# Mutating a minibinder against a putative HTH-type transcriptional regulator

The surface this binder covers is a patch of strands and loops, with a short stretch of helix at one side. It belongs to a putative HTH-type transcriptional regulator from Eubacteriales, and it mixes aromatic, small and charged side chains.

Target sequence, possibly one domain of the protein: MAIFHIRKEVGRVMHVEIKVLEEVTDTYAVIYTNRIDEEVLQVVDMIGNTNGVITAIEEEKTIVLRMKDIYMIRVESNKAIIYCKEKKYASKKRLIELEKILKGSFMKISKTTLVNLNYIISAEAAFGGMMCLVLKNGCKDYVSRKYLPDLKKYLGI

Starting binder: QDILEELDEQFDNNPQFRSPRARRYFRAFKREFLEYIEENDIEYDEQEREQLIDRFWDAFYDFLEELAEQQ

Folding the sequences together gives this model.
Amino acid sequence: MAIFHIRKEVGRVMHVEIKVLEEVTDTYAVIYTNRIDEEVLQVVDMIGNTNGVITAIEEEKTIVLRMKDIYMIRVESNKAIIYCKEKKYASKKRLIELEKILKGSFMKISKTTLVNLNYIISAEAAFGGMMCLVLKNGCKDYVSRKYLPDLKKYLGI
Amino acid sequence: QDILEELDEQFDNNPQFRSPRARRYFRAFKREFLEYIEENDIEYDEQEREQLIDRFWDAFYDFLEELAEQQ
């Protein structure tokens, strides 16, 4: 039976402190590290699922994105593409996984697209019973008929 | 390549769309799609062209699915 040393070769010990303070309204965590590596990002994923922290890839770098940084996510060529204010990034996660992480602030508007509800500028009738949405960063996409009722309810139209 | 010409090719190459009824619906959807493009002066690069084509088919398939559910 082979001895397995994966934890010793990959992991490092992280010290954890919990402080209970009456003035805190929302629980938060801070990670102090000398660099962001895969182990730190795994911890961020575990904690961040409650606040929508997403990782993405740019030129072999791992990029950490927060919910407020993301305007739209769209599947293009079988990859989820995350659109930010001026740049876009590919995600290793599938759209359904991203939807679960980003719930609350994001809405699916078609089989391929999630939008940040906070960044919608306009909604106008298009073709085939669809609606065209324009976001504050200039991104746009179409709301399919199946997804339109929930969006109309949110917009009050 | 003209966006409407590509839609015609995709329709004609799909064995699912053999009925005259499906062709009538397709023509109606193309007409509405063209009117939308013209009325809003839609300009598109290659990426936007591909997206518009995908959204056309999303709309068409949604419509067909709704018709099937009404039976």

The binder has 71 residues, so every residue numbered higher than that is the target's. Its second helix lies against the target's A126, F127, G128 and Y142, while its third reaches M130, D141, Y142 and R145.

All structures here are modeled, and each verdict on binding is predicted from them rather than measured. Every variant is compared with the baseline, the best design up to that point.

## F63L

What happens when leucine replaces this phenylalanine in helix 3?

Result: Predicted binding is essentially unchanged, and the baseline stays. F63 only grazes the target's R145, and leucine finds no lasting contact. Elsewhere, binder residues F29 and A59 settle against F127, while A59 leaves G128.

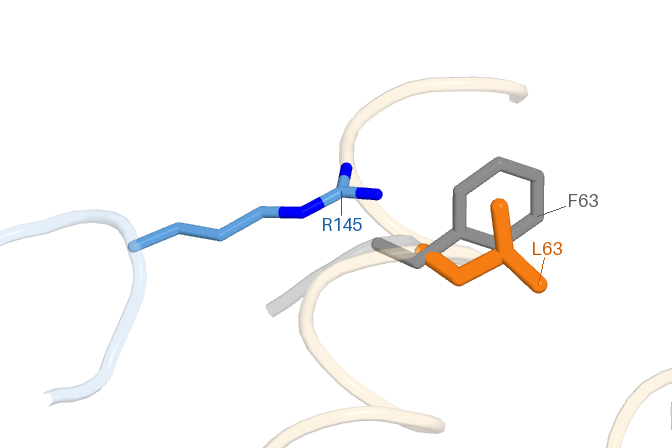
F63L near the target's R145, with the old side chain gray, the new one orange and target residues blue, as in all close-ups. These views use one predicted model apiece and draw its polar contacts as dashes; the discussion ignores those that don't recur across predictions.

## E32R

How does a charge reversal in helix 2 fare?

Result: E32R comes out behind in the prediction and is dropped. Glutamate rests against the target's F127 and hydrogen bonds to the backbone of G128. Arginine merely brushes F127, and its side chain cannot accept a hydrogen bond from a backbone NH, which may explain the setback.

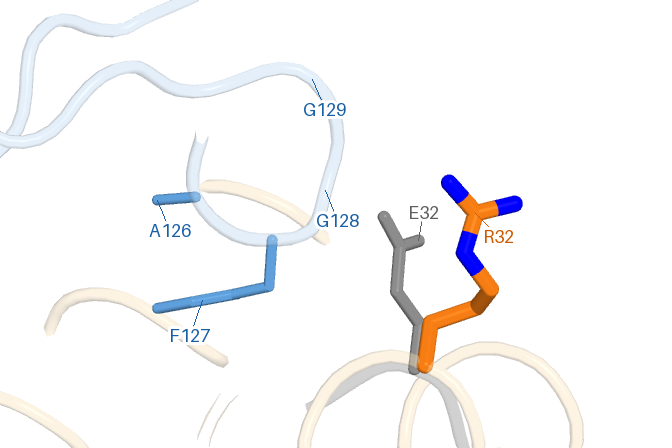
E32R beside the target's A126, F127, G128 and G129.

## I42L

Does it matter which of these isomers sits in the binder's loop?

Result: The calculation finds little difference, so I42 remains. Both side chains only skim the target's K140, and moving the branch point does nothing to deepen that contact.

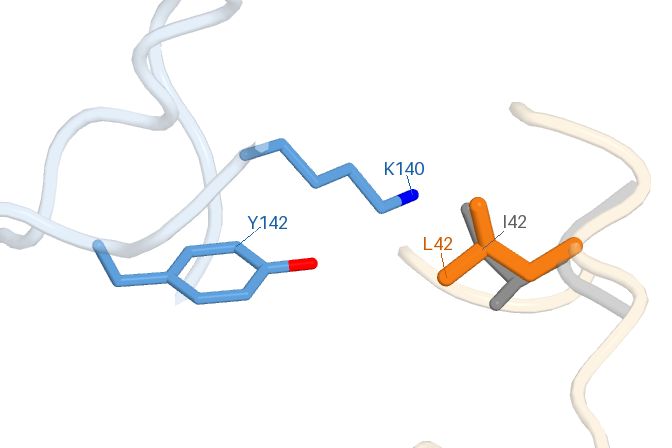
I42L with the target's K140 and Y142.

## F29L

What does trading a ring for leucine in helix 2 do?

Result: Predicted binding is improved, and F29L enters the baseline. Phenylalanine lies against the target's G128, whereas leucine touches F127 and G128 only lightly. The binder also loses R55's hydrogen bond to T112 and A59's contact with G128. A smaller residue may fit this loop more comfortably, but the contacts do not explain the gain.

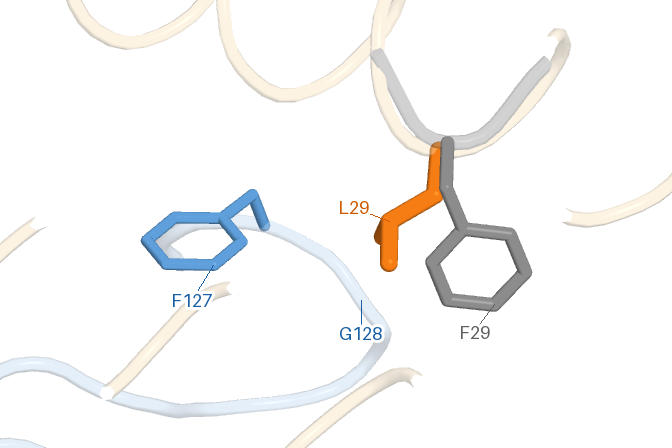
F29L next to the target's F127 and G128.

## R55F

Can phenylalanine stand in for this arginine in helix 3?

Result: R55F is strongly disfavored by the calculation and is discarded. Arginine forms a salt bridge with the target's D141 and lies against Y142, despite the like charge of R74 nearby. Phenylalanine contacts M130, D141 and Y142 but cannot form the bridge, and the binder's Q51 loses its hydrogen bond to D141 too. Those polar interactions seem to outweigh any relief from repulsion.

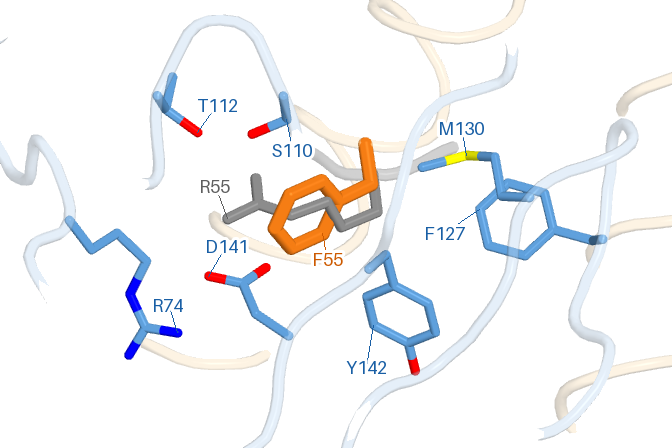
R55F among target residues including R74, M130, D141 and Y142.

## E32H and Y36V

What if helix 2 takes a histidine and a valine together?

Result: The pair falls far behind in the prediction, and neither mutation is kept. In the baseline, E32 holds the target's F127 and G128, while Y36 lies across A126, F127 and Y142 and hydrogen bonds to Y142. The variant cannot be placed reliably on the target, so its contacts are unknown and the loss cannot be divided between the mutations.

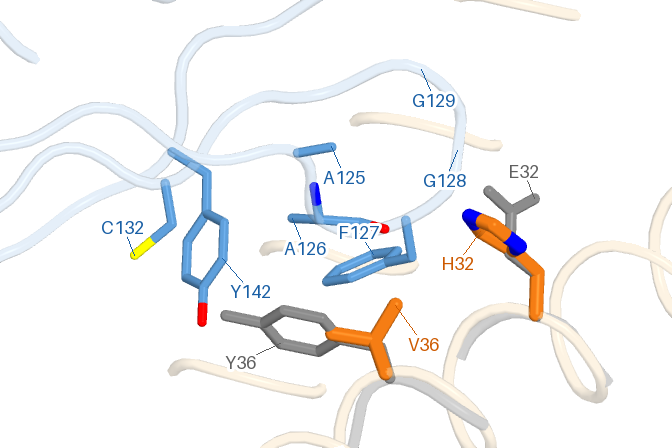
Y36V and E32H, laid onto the earlier design's pose, with target residues including A126, F127, G128 and Y142.

## Y25I

How does isoleucine compare with tyrosine earlier in helix 2?

Result: Predicted binding holds about level, leaving Y25 in place. Tyrosine's faint contact with the target's G128 disappears. The binder's F63 moves against G128 and R145 while E32 slips off F127, changes that may offset each other.

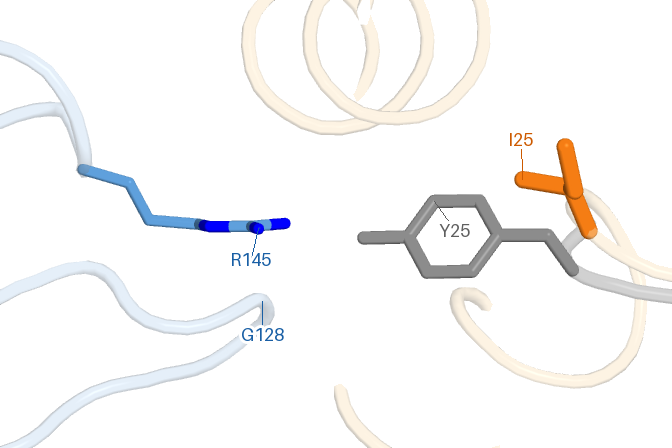
Y25I with the target's G128 and R145.

## L29S and Y36L

What follows from shrinking both of these helix 2 side chains?

Result: Predicted binding is sharply reduced, and the baseline stands. The model finds no convincing way to seat this variant. Leucine cannot reproduce Y36's hydrogen bond to the target's Y142, and serine offers less nonpolar surface than L29 does near F127 and G128. Either change, or both, could be responsible.

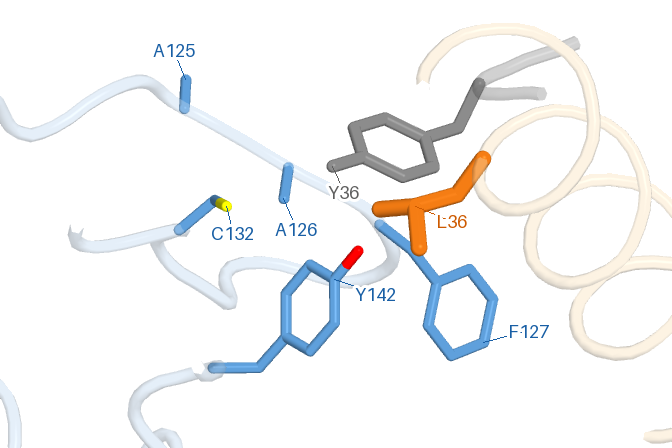
Y36L with target residues including A126, F127 and Y142.

## E32L and A59S

What about a nonpolar residue in helix 2 alongside a new hydroxyl in helix 3?

Result: The calculation heavily disfavors the combination, which is set aside. L32 keeps only a glancing contact with the target's F127 and loses the bond to G128. S59 makes its own hydrogen bond to the G128 backbone and, like alanine, touches M130. The binder's R55 also moves away from R74. These apparent gains do not rescue the pair, though neither mutation can be blamed individually.

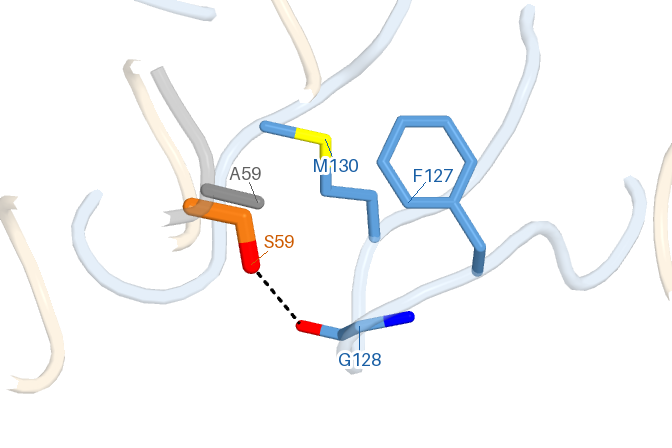
A59S beside the target's F127, G128 and M130.

## Y36I

What does isoleucine do as the only change at this helix 2 position?

Result: Y36I comes out far behind in the prediction and is not retained. Isoleucine still meets the target's A126 and F127, but both the packing and the hydrogen bond with Y142 are gone. Tyrosine's reach and hydroxyl therefore look important, which also fits the paired variants containing Y36V and Y36L.

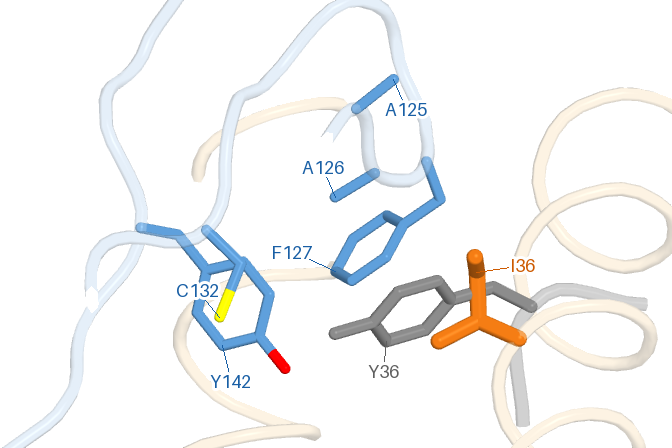
Y36I with target residues including A126, F127 and Y142.

## Q10R and L34R

How does the design respond to new arginines in helices 1 and 2?

Result: The pair is favored by the calculation, and both join F29L in the baseline. Neither position makes sustained contact with the target before or after, so the interface offers no explanation. Added positive charge might suit this acidic binder, but that is a guess, and neither arginine is tested alone.

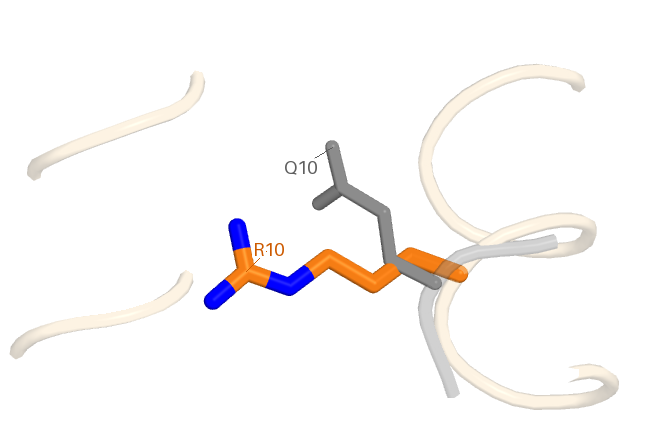
Q10R, with no target residue close enough to be drawn.

## Q51L

What happens when this glutamine in helix 3 becomes nonpolar?

Result: Q51L comes out ahead in the prediction and is carried forward. Glutamine hydrogen bonds to the target's D141 and the backbone of K140, and touches Y142. Leucine gives up those bonds and nestles against R74 and Y142. Arginine has a hydrocarbon stalk beneath its charged tip, so compact nonpolar packing here may be worth more than hydrogen bonds that compete with water.

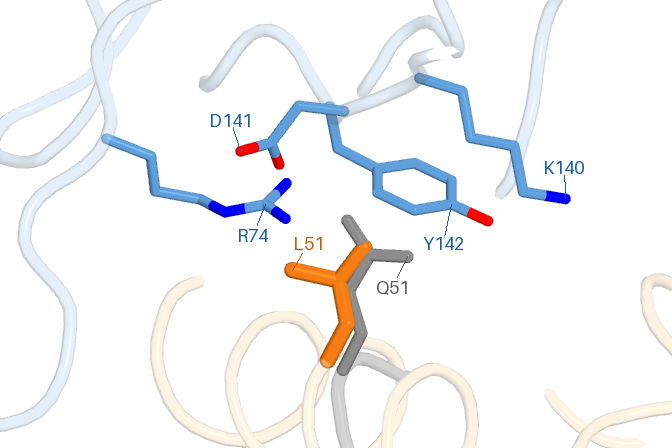
Q51L with the target's R74, K140, D141 and Y142.

## E32D and F33L

What is the effect of shortening these neighbors in helix 2?

Result: Predicted binding barely moves, so the baseline is unaltered. Aspartate preserves both the contact with the target's F127 and the hydrogen bond to the G128 backbone. L33 stays against F127, where the binder's F56 joins it. In this pairing, a shorter acid appears able to do glutamate's job.

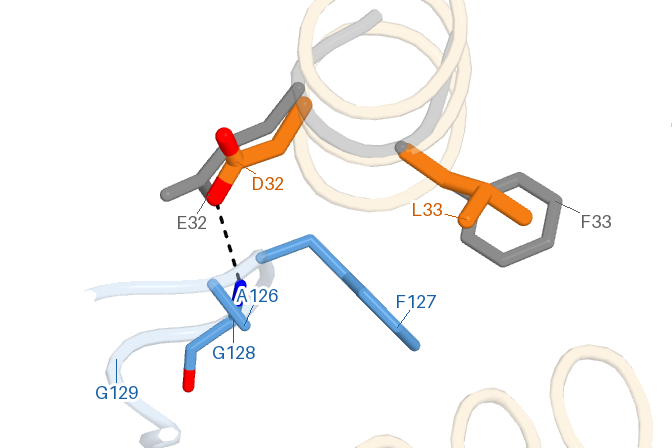
E32D and F33L beside the target's A126, F127, G128 and G129.

## L51Y

How does tyrosine fare in place of the new leucine in helix 3?

Result: Predicted binding drops steeply, and L51 stays. Tyrosine keeps the contacts with the target's R74 and Y142 and adds a hydrogen bond to D141. However, the binder's R55 shifts away from R74 and loses both its salt bridge with D141 and its hydrogen bond to T112, which had returned in this baseline. The larger ring probably displaces the arginine, at a cost its own bond cannot repay.

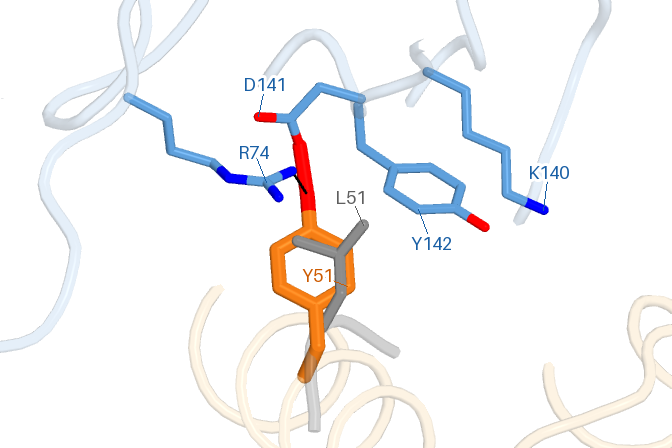
L51Y with the target's R74, K140, D141 and Y142.

## E32V

Can a small branched side chain replace the acid in helix 2?

Result: The calculation disfavors E32V, so glutamate remains. Valine still rests on the target's F127 but makes no hydrogen bond to G128. Together with the arginine and aspartate variants, this suggests that the backbone bond is what makes an acid useful here.

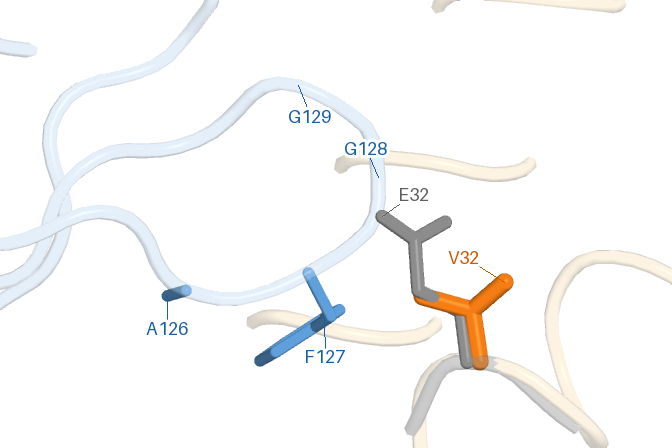
E32V beside the target's A126, F127, G128 and G129.

## F63Y

Does adding a hydroxyl to this helix 3 ring make a difference?

Result: The two designs are about even in the prediction, and F63 is retained. Neither ring engages the target consistently. As with F63L, the position seems tolerant of change.

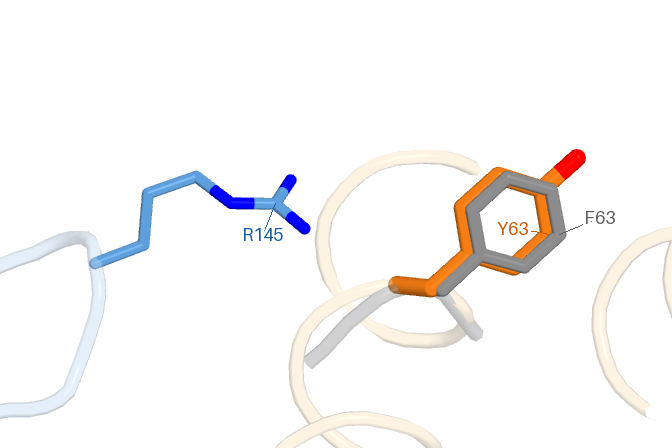
F63Y near the target's R145.

## F33L

What does this helix 2 mutation do without E32D?

Result: Predicted binding is effectively unchanged, and the baseline keeps F33. Leucine takes over the contact with the target's F127, while the binder's F56 gains a contact with F127 and R55 gains one with M130. A nonpolar side chain appears sufficient here, aromatic or not.

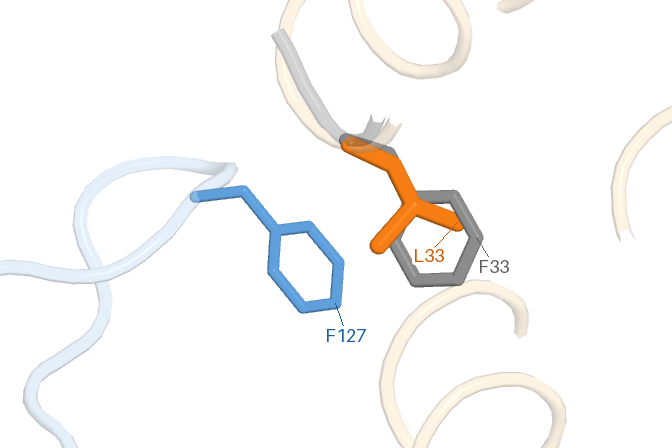
F33L against the target's F127.

## E50R

How does a charge reversal in helix 3 play out?

Result: The calculation has no real preference, so E50 stays. Although it is next to the binder's L51, this position has no persistent contact with the target as either glutamate or arginine.

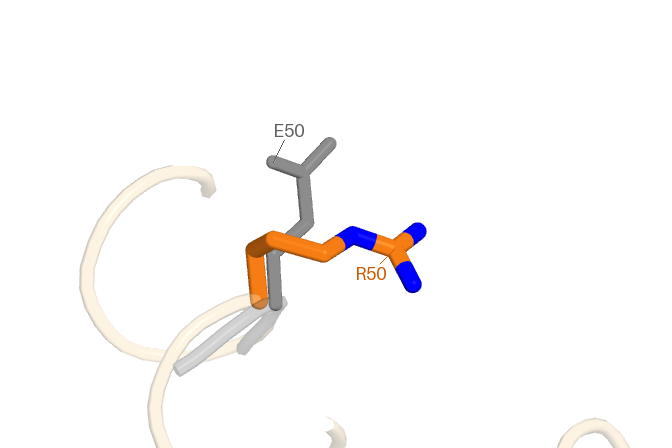
E50R, with no target residue near enough to be drawn.

## F33M and R55W

What comes of pairing methionine in helix 2 with tryptophan in helix 3?

Result: The variant lands far behind in the prediction and is dropped. M33 maintains contact with the target's F127. W55 lies against F127, D141 and Y142 and hydrogen bonds to D141, but arginine's salt bridge and T112 bond are lost. Elsewhere on the binder, L29 gains packing against F127 and D62 pairs with K111, while Y36 loses its hydrogen bond to Y142. Given R55F, losing the arginine is the likelier cause, though this variant does not isolate it.

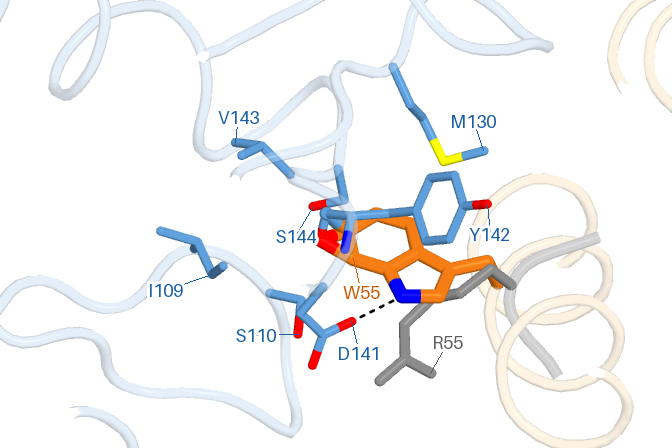
R55W with target residues including M130, D141 and Y142.

## The resulting design

The best design carries Q10R, F29L, L34R and Q51L. Its predicted binding is greatly improved over the start, and its interface is modeled with confidence.

Final binder: QDILEELDERFDNNPQFRSPRARRYFRALKREFREYIEENDIEYDEQERELLIDRFWDAFYDFLEELAEQQ

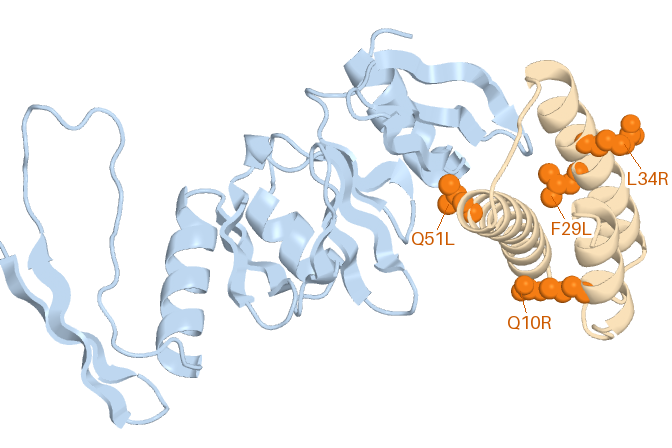
The whole final complex, with the target pale blue, the binder pale orange and side chains that differ from the start as orange spheres.

## What this target wants from a binder

Around the target's F127 and G128, the predictions favor an acid at binder position 32 to bond with the backbone, and accept either phenylalanine or leucine at 33. They prefer leucine to phenylalanine at 29, and strongly favor tyrosine at 36, which spans A126, F127 and Y142 and hydrogen bonds to Y142.

Around the target's D141 and Y142, they favor arginine at binder position 55 for the salt bridge and a compact nonpolar residue, leucine, at 51. The binder's L52 also rests on Y142. Its acids make further salt bridges to the target: E48 with K140, E65 with K111 and K146, and E66 with R145. None of these supporting positions is mutated here, so their importance is untested. Arginines at 10 and 34 are favored as a pair, for reasons the contacts do not reveal.

The predictions argue against losing the acid at 32, replacing Y36 with an aliphatic residue, putting an aromatic at 55, or placing a bulky ring at 51 that could crowd R55. A new hydrogen bond or extra packing is not expected to help if it costs the interactions of E32, Y36 or R55.